# Designing a nanobody against an HTH iclR-type domain-containing protein

Target, an HTH iclR-type domain-containing protein from Bacillota: MKLTPAKLRYLLTIAALEKTGDGIRCIDIAVQLGVSRASACRMLSAFAGEGILSQEPDRTVRLTEAGRRMAQGYEDRFGQLYPFFHETLELSPYDARECAMALCASLSQGSMTALCESLDMKAGLPGC

Starting nanobody, numbered sequentially: EVQLVESGGGLVQAGGSLRLSCVASGISLELREIAWYRQPPGNERDWVATISPDKTLYADSVKGRFTVSRDNAKNTLYLQMNSLEPEDTATYYCWDVRLYIWGQGTLVTVSS

This is the structural model for those sequences.
Amino acid sequence: MKLTPAKLRYLLTIAALEKTGDGIRCIDIAVQLGVSRASACRMLSAFAGEGILSQEPDRTVRLTEAGRRMAQGYEDRFGQLYPFFHETLELSPYDARECAMALCASLSQGSMTALCESLDMKAGLPGC
Amino acid sequence: EVQLVESGGGLVQAGGSLRLSCVASGISLELREIAWYRQPPGNERDWVATISPDKTLYADSVKGRFTVSRDNAKNTLYLQMNSLEPEDTATYYCWDVRLYIWGQGTLVTVSS
Repeated sequence: MKLTPAKLRYLLTIAALEKTGDGIRCIDIAVQLGVSRASACRMLSAFAGEGILSQEPDRTVRLTEAGRRMAQGYEDRFGQLYPFFHETLELSPYDARECAMALCASLSQGSMTALCESLDMKAGLPGC
Repeated sequence: EVQLVESGGGLVQAGGSLRLSCVASGISLELREIAWYRQPPGNERDWVATISPDKTLYADSVKGRFTVSRDNAKNTLYLQMNSLEPEDTATYYCWDVRLYIWGQGTLVTVSS
């Protein structure tokens, strides 16, 4: 199942924050993404309804096993694309991130594989 | 809570040098890609430099004058700025490539 670029930003941010070990709340996501608390809460509730997150009694969230696998798959795609945009095409880190996120959200797995092979991604892109 | 906090800004004469610091909490900088950006007064943020585990990249406007380094023991990134010019006047930010949030930054003013 493909995510929108907006949903993908949320998913990857949640995964990064979860690695800090602290419980994650709507405000933590809102601060990291520069969005309203209300928008963050709506997205986290949607992810919970889709089985990507579990809501904890203390109002924090955690990735489910399925959510964690999904996040890892997209993190791998991002790691394959971002260095090409920033290092080879010399886009700023912000623009390179936006390009990589858009492609991660839009490409099928088969298209990602073909793209990685065409770009000669061995250096700087693990897992191609 | 993940934070990157910039410091070391100030007033400096043209031709002078200044060293900025970026201290991380909540994440380890060792394996991360971190960028320096700057925002001149009244303008958009411009990319300055990027450091990753295996390389450093610089914008053309600062090549040869600015150097980024990392001290993993202190979880700190440095931006050494030499041969400063008035157009280097800006608020300087460090930023993890996976984060959207900008910190408060540190102001550098270069007088002629």

All structures and binding outcomes here are computed predictions, not laboratory measurements.

## 1. How does the nanobody fare with V97Y?

Prediction: V97Y is computed to be unfavorable, so the starting design remains the reference. Val97 in CDR3 rests against target Tyr82 and makes a backbone hydrogen bond to target Arg97. The tyrosine design cannot be placed reliably, perhaps because the ring crowds this site.

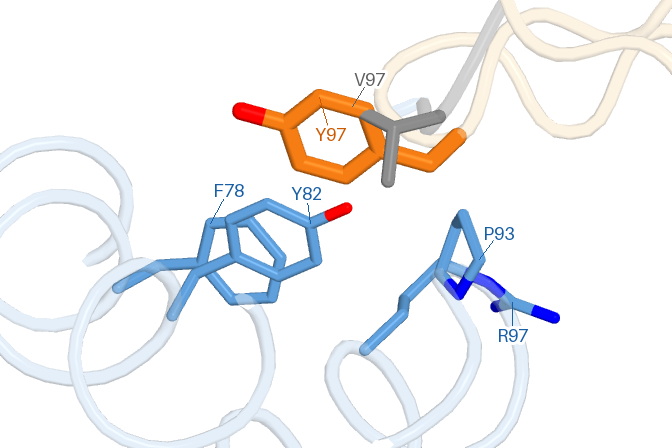
V97Y near target Tyr82 and Arg97, with the old side chain gray, the new one orange and target residues blue. Each close-up shows one of several predicted models, with close polar atoms joined by dashes; the discussion ignores those that don't recur across predictions.

## 2. What does Y100S do?

Prediction: The Y100S design is expected to be a stronger binder and becomes the reference. Tyr100 in CDR3 hydrogen-bonds to target Arg9 and Glu98 and touches Arg9, Leu33 and Arg97. The much smaller serine keeps only the Arg97 contact, so the contacts do not explain the gain.

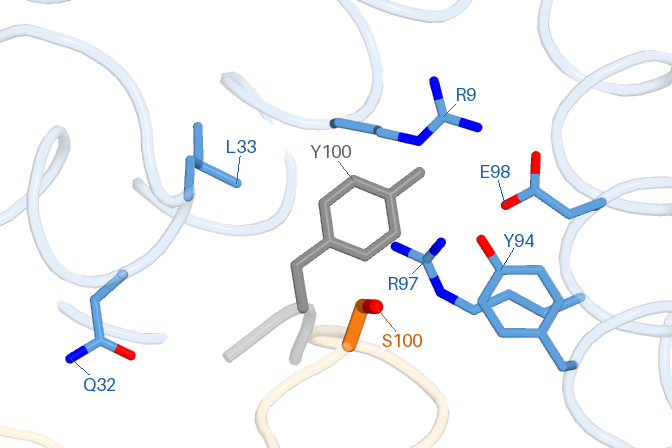
Y100S with target Arg9, Leu33, Arg97 and Glu98.

## 3. What follows from R98N?

Prediction: R98N is computed to be strongly unfavorable and is dropped. The nanobody's Arg98, in CDR3, lies against target Phe78, while its backbone hydrogen-bonds to target Arg97. Asparagine, shorter and uncharged, yields no dependable complex and may not reach the aromatic ring.

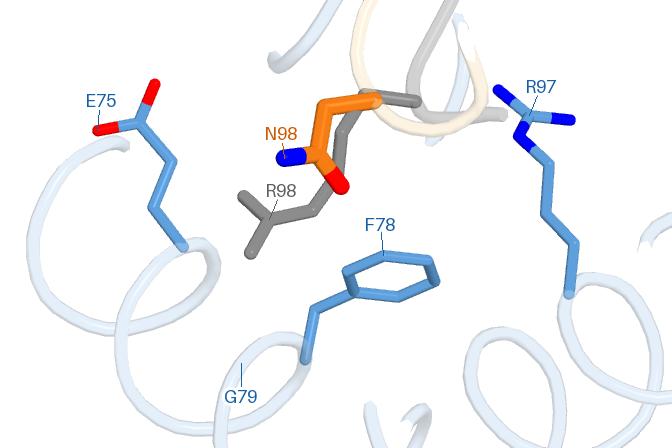
R98N beside target Glu75, Phe78 and Arg97.

## 4. How do A35Q and L57Y fare together?

Prediction: With A35Q and L57Y, the design is expected to be a much weaker binder, and neither is kept. Ala35 in CDR1 touches target Pro93, and Leu57 in CDR2 meets target His86 and Glu87. No convincing arrangement emerges afterward. Either larger side chain might crowd the interface.

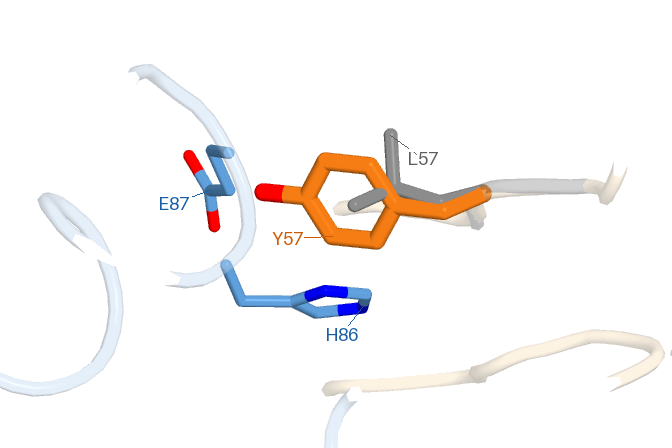
L57Y laid onto the earlier design's pose, near target His86 and Glu87.

## 5. What about K55Y with I101V?

Prediction: K55Y with I101V is computed to be highly unfavorable, so the reference stands. Lys55 in CDR2 forms a salt bridge with target Glu87, and Ile101 in CDR3 touches target Gln32. The new design's placement is uncertain. Losing the positive charge could matter, but neither substitution is tested alone.

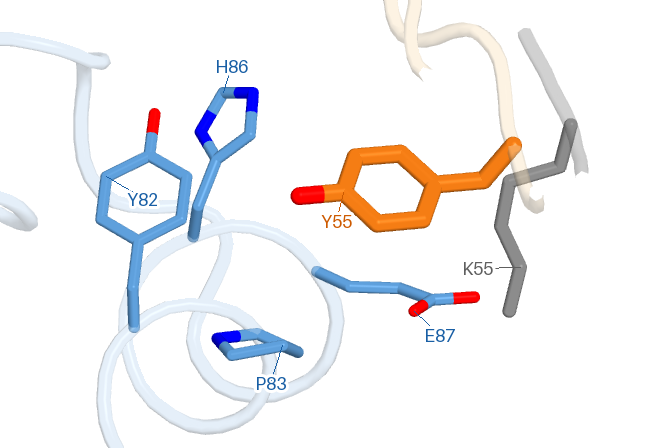
K55Y beside target His86 and Glu87.

## 6. What is the effect of V97T?

Prediction: A much weaker binder is expected from V97T, which is set aside. In the reference, nanobody Val97 nestles against target Phe78, Tyr82 and Arg97. Threonine is similar in size yet gives no reliable pose, suggesting that its hydroxyl suits these aromatic neighbors poorly.

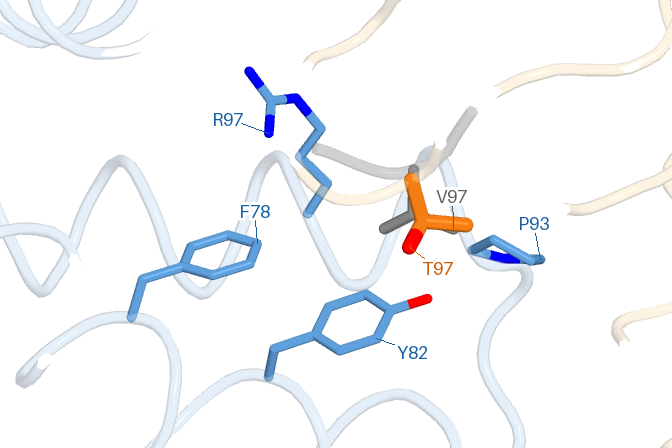
V97T among target Phe78, Tyr82 and Arg97.

## 7. How does T50Q compare?

Prediction: T50Q is computed to be very unfavorable and is discarded. Thr50 in CDR2 touches target His86 and hydrogen-bonds to it. With glutamine the binding geometry is unresolved; its longer, flexible chain may put the polar group out of position.

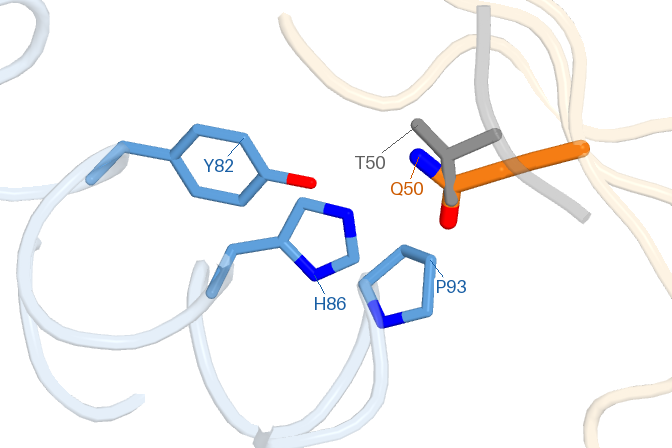
T50Q near target Tyr82, His86 and Pro93.

## 8. What happens with L57A?

Prediction: The L57A design is expected to be a far weaker binder, so leucine stays. Nanobody Leu57 leans on target His86 and Glu87, which alanine's methyl group probably cannot cover. No trustworthy model of the complex results.

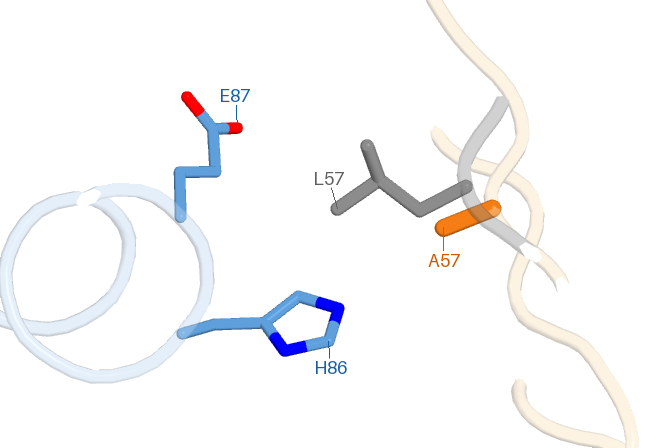
L57A beside target His86 and Glu87.

## 9. What do G26Y and T50W do together?

Prediction: Together, G26Y and T50W are computed to be favorable, and both enter the reference. In CDR1, Tyr26 rests on target Thr20, which glycine only grazes. In CDR2, Trp50 trades threonine's hydrogen bond to target His86 for one to Tyr82 and spreads across Tyr82, His86 and Pro93. Nanobody Glu33 loses its own bond to Tyr82. Broader packing may compensate, though this design alone cannot apportion credit.

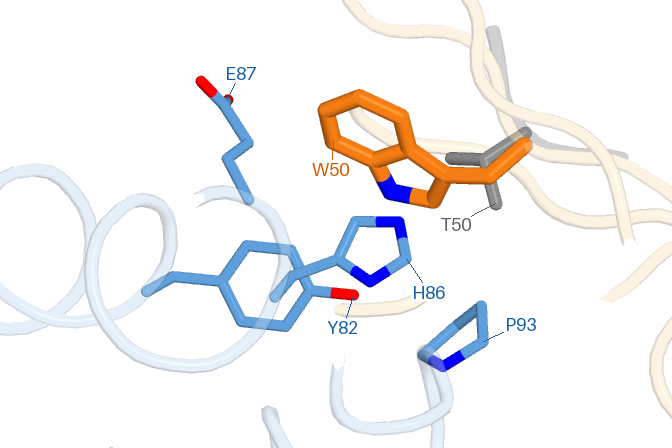
T50W with target Tyr82, His86 and Pro93.

## 10. How does R98Q fare?

Prediction: R98Q is expected to give a much weaker binder and is not retained. Nanobody Arg98 now hydrogen-bonds to the backbone of target Glu75, besides contacting Phe78 and Arg97. Glutamine leaves the design without a credible pose, suggesting that polarity cannot replace arginine's reach and charge.

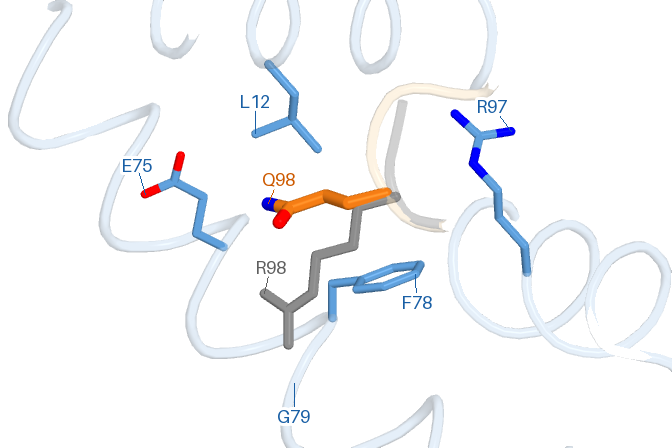
R98Q near target Glu75, Phe78 and Arg97.

## 11. What does V97L do?

Prediction: V97L is computed to be strongly unfavorable, and valine stays. Leucine preserves the nonpolar character facing target Phe78, Tyr82 and Arg97, yet the design cannot be positioned with confidence. Valine's compact, branched shape seems to matter too.

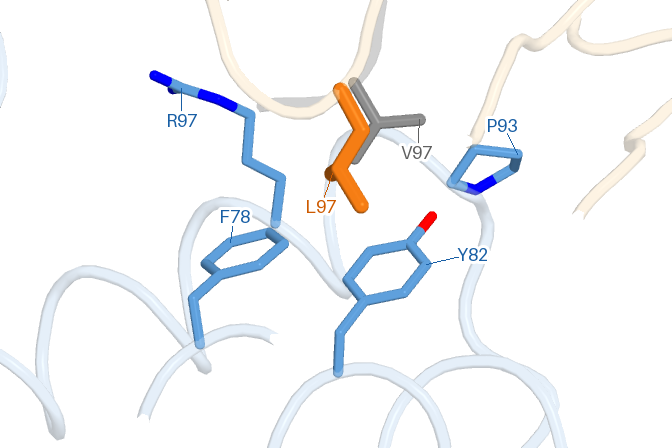
V97L laid onto the earlier design's pose, among target Phe78, Tyr82 and Arg97.

## 12. What follows from W50T?

Prediction: W50T is expected to make a weaker binder, so the reference keeps Trp50. Threonine regains its hydrogen bond to target His86, as nanobody Glu33 does to target Tyr82, but the ring's contacts with Tyr82 and Pro93 vanish. Since nanobody Tyr26 remains, this isolates a benefit from tryptophan, plausibly its broad surface.

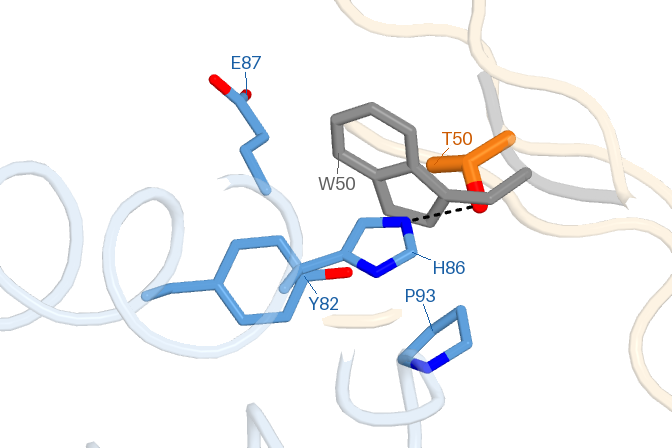
W50T beside target Tyr82, His86 and Pro93.

## 13. How does R98K compare?

Prediction: R98K is computed to be unfavorable and is passed over. Lysine keeps the positive charge, the contact with target Phe78 and the backbone bond to target Arg97, but loses the hydrogen bond to Glu75's backbone. Arginine's guanidinium group apparently supplies more than charge.

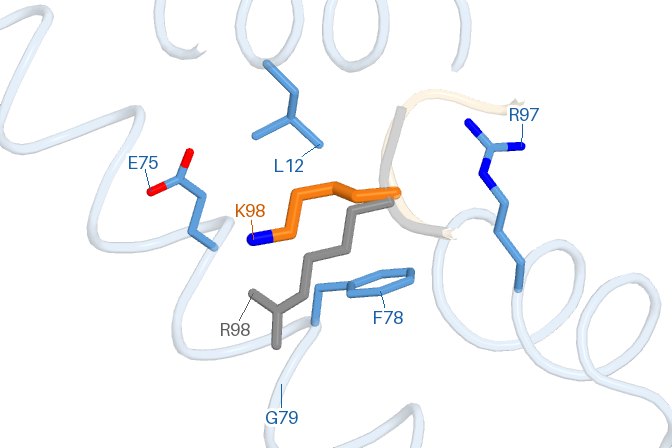
R98K with target Glu75, Phe78 and Arg97.

## 14. What happens with L57R?

Prediction: A stronger binder is expected from L57R, which is carried forward. Nanobody Leu57 at this stage touches only target His86. Arginine preserves that contact and hydrogen-bonds to both the histidine's side chain and its backbone, which probably accounts for the gain.

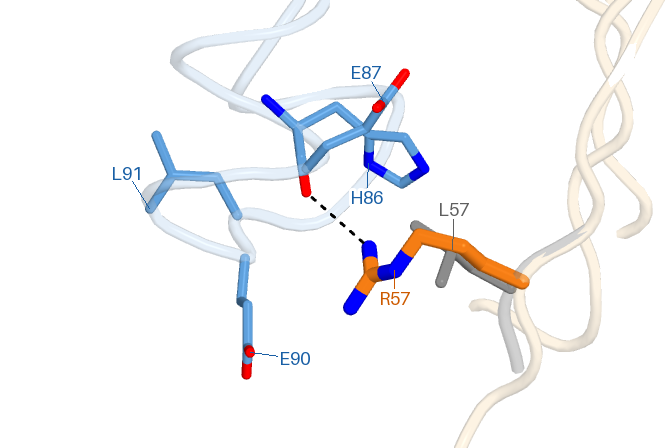
L57R near target His86, Glu87 and Glu90.

## 15. What is the effect of W50R?

Prediction: W50R is computed to be highly unfavorable, leaving the reference unchanged. Nanobody Trp50 covers target Tyr82, His86 and Pro93, whereas arginine produces no well-defined complex. A flexible, charged chain is probably a poor replacement for the rigid ring.

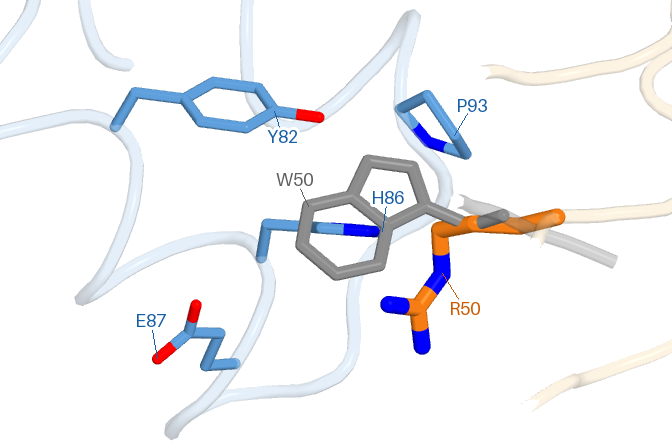
W50R among target Tyr82, His86 and Pro93.

## 16. What about V97E with I101Q?

Prediction: The design carrying V97E and I101Q is expected to be a far weaker binder and is dropped. Nanobody Val97 sits against target Phe78, Tyr82 and Arg97, while nanobody Ile101 merely brushes target Gln32. The new contacts cannot be assigned reliably. Burying a charge at position 97 could be costly, but the two effects are not separated.

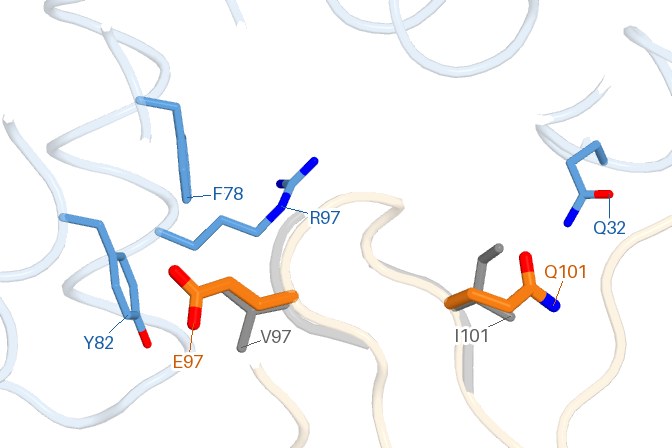
V97E and I101Q laid onto the earlier design's pose, with target Gln32, Phe78, Tyr82 and Arg97.

## 17. How does Y26L fare?

Prediction: Y26L is computed to be favorable and joins the reference. Leucine, like tyrosine, rests against target Thr20. In the nanobody framework, Glu1 gains contact with target Val31, and Val2 with target Gln32. The smaller side chain may let the N-terminus settle against that helix.

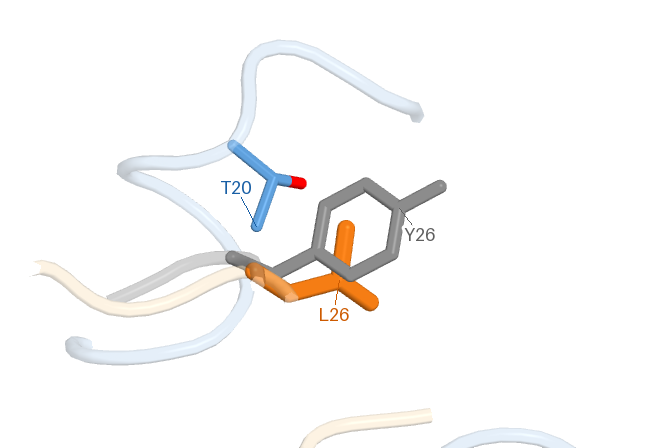
Y26L beside target Thr20.

## 18. What do R57A and R98W do together?

Prediction: Combining R57A and R98W is expected to give a much weaker binder, and neither is adopted. Nanobody Ala57 scarcely reaches target His86, losing arginine's hydrogen bonds there and its contact with Glu90. Nanobody Trp98 touches target Leu12, Glu75, Phe78 and Met101 and keeps the backbone bond to Arg97, but loses the bond to Glu75's backbone. The added packing seemingly cannot offset the combined losses.

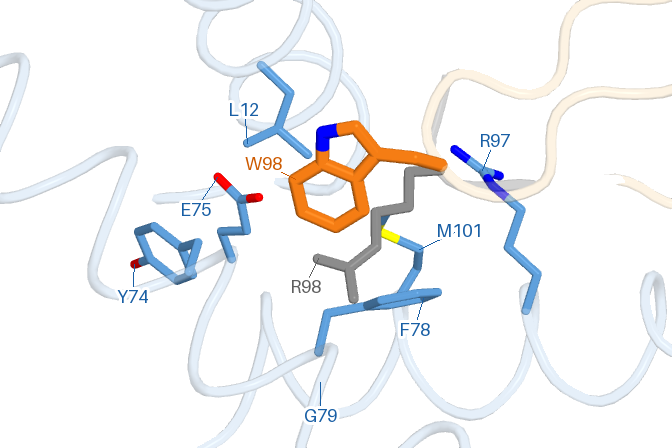
R98W among target Leu12, Glu75, Phe78 and Met101.

## Which design is best overall?

The best is design 17, carrying G26L, T50W, L57R and Y100S relative to the start: EVQLVESGGGLVQAGGSLRLSCVASLISLELREIAWYRQPPGNERDWVAWISPDKTRYADSVKGRFTVSRDNAKNTLYLQMNSLEPEDTATYYCWDVRLSIWGQGTLVTVSS

It is expected to be a much stronger binder than the starting nanobody, with moderate confidence in its modelled interface.

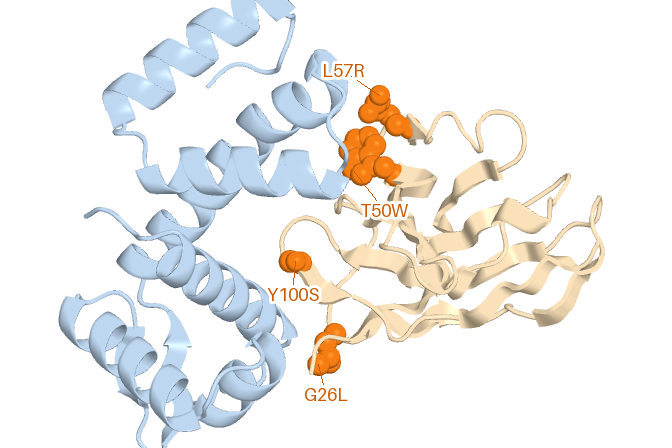
The final complex, with the target pale blue, the nanobody pale orange and side chains that differ from the start as orange spheres.

## What does this target want from a binder?

The predictions favor an interface built around target Phe78, Tyr82, His86, Pro93 and Arg97. In nanobody CDR3, they prefer compact, nonpolar Val97 against the aromatic rings, and Arg98 reaching past target Phe78 to the backbone of Glu75. In CDR2, they prefer broad, aromatic Trp50 and long, hydrogen-bonding Arg57 around target His86. Nanobody Leu26 and Ser100 are each favored over tyrosine.

Nanobody Ala35, facing target Pro93, and Lys55, pairing with target Glu87, seem worth keeping, though each is changed only alongside another substitution. Nanobody Tyr37, Trp47 and Trp95 also surround Pro93 but are untested.

The predictions argue against enlarging position 97 or making it polar, replacing Arg98 even with lysine, trimming position 57 to alanine, or putting glutamine or arginine at position 50.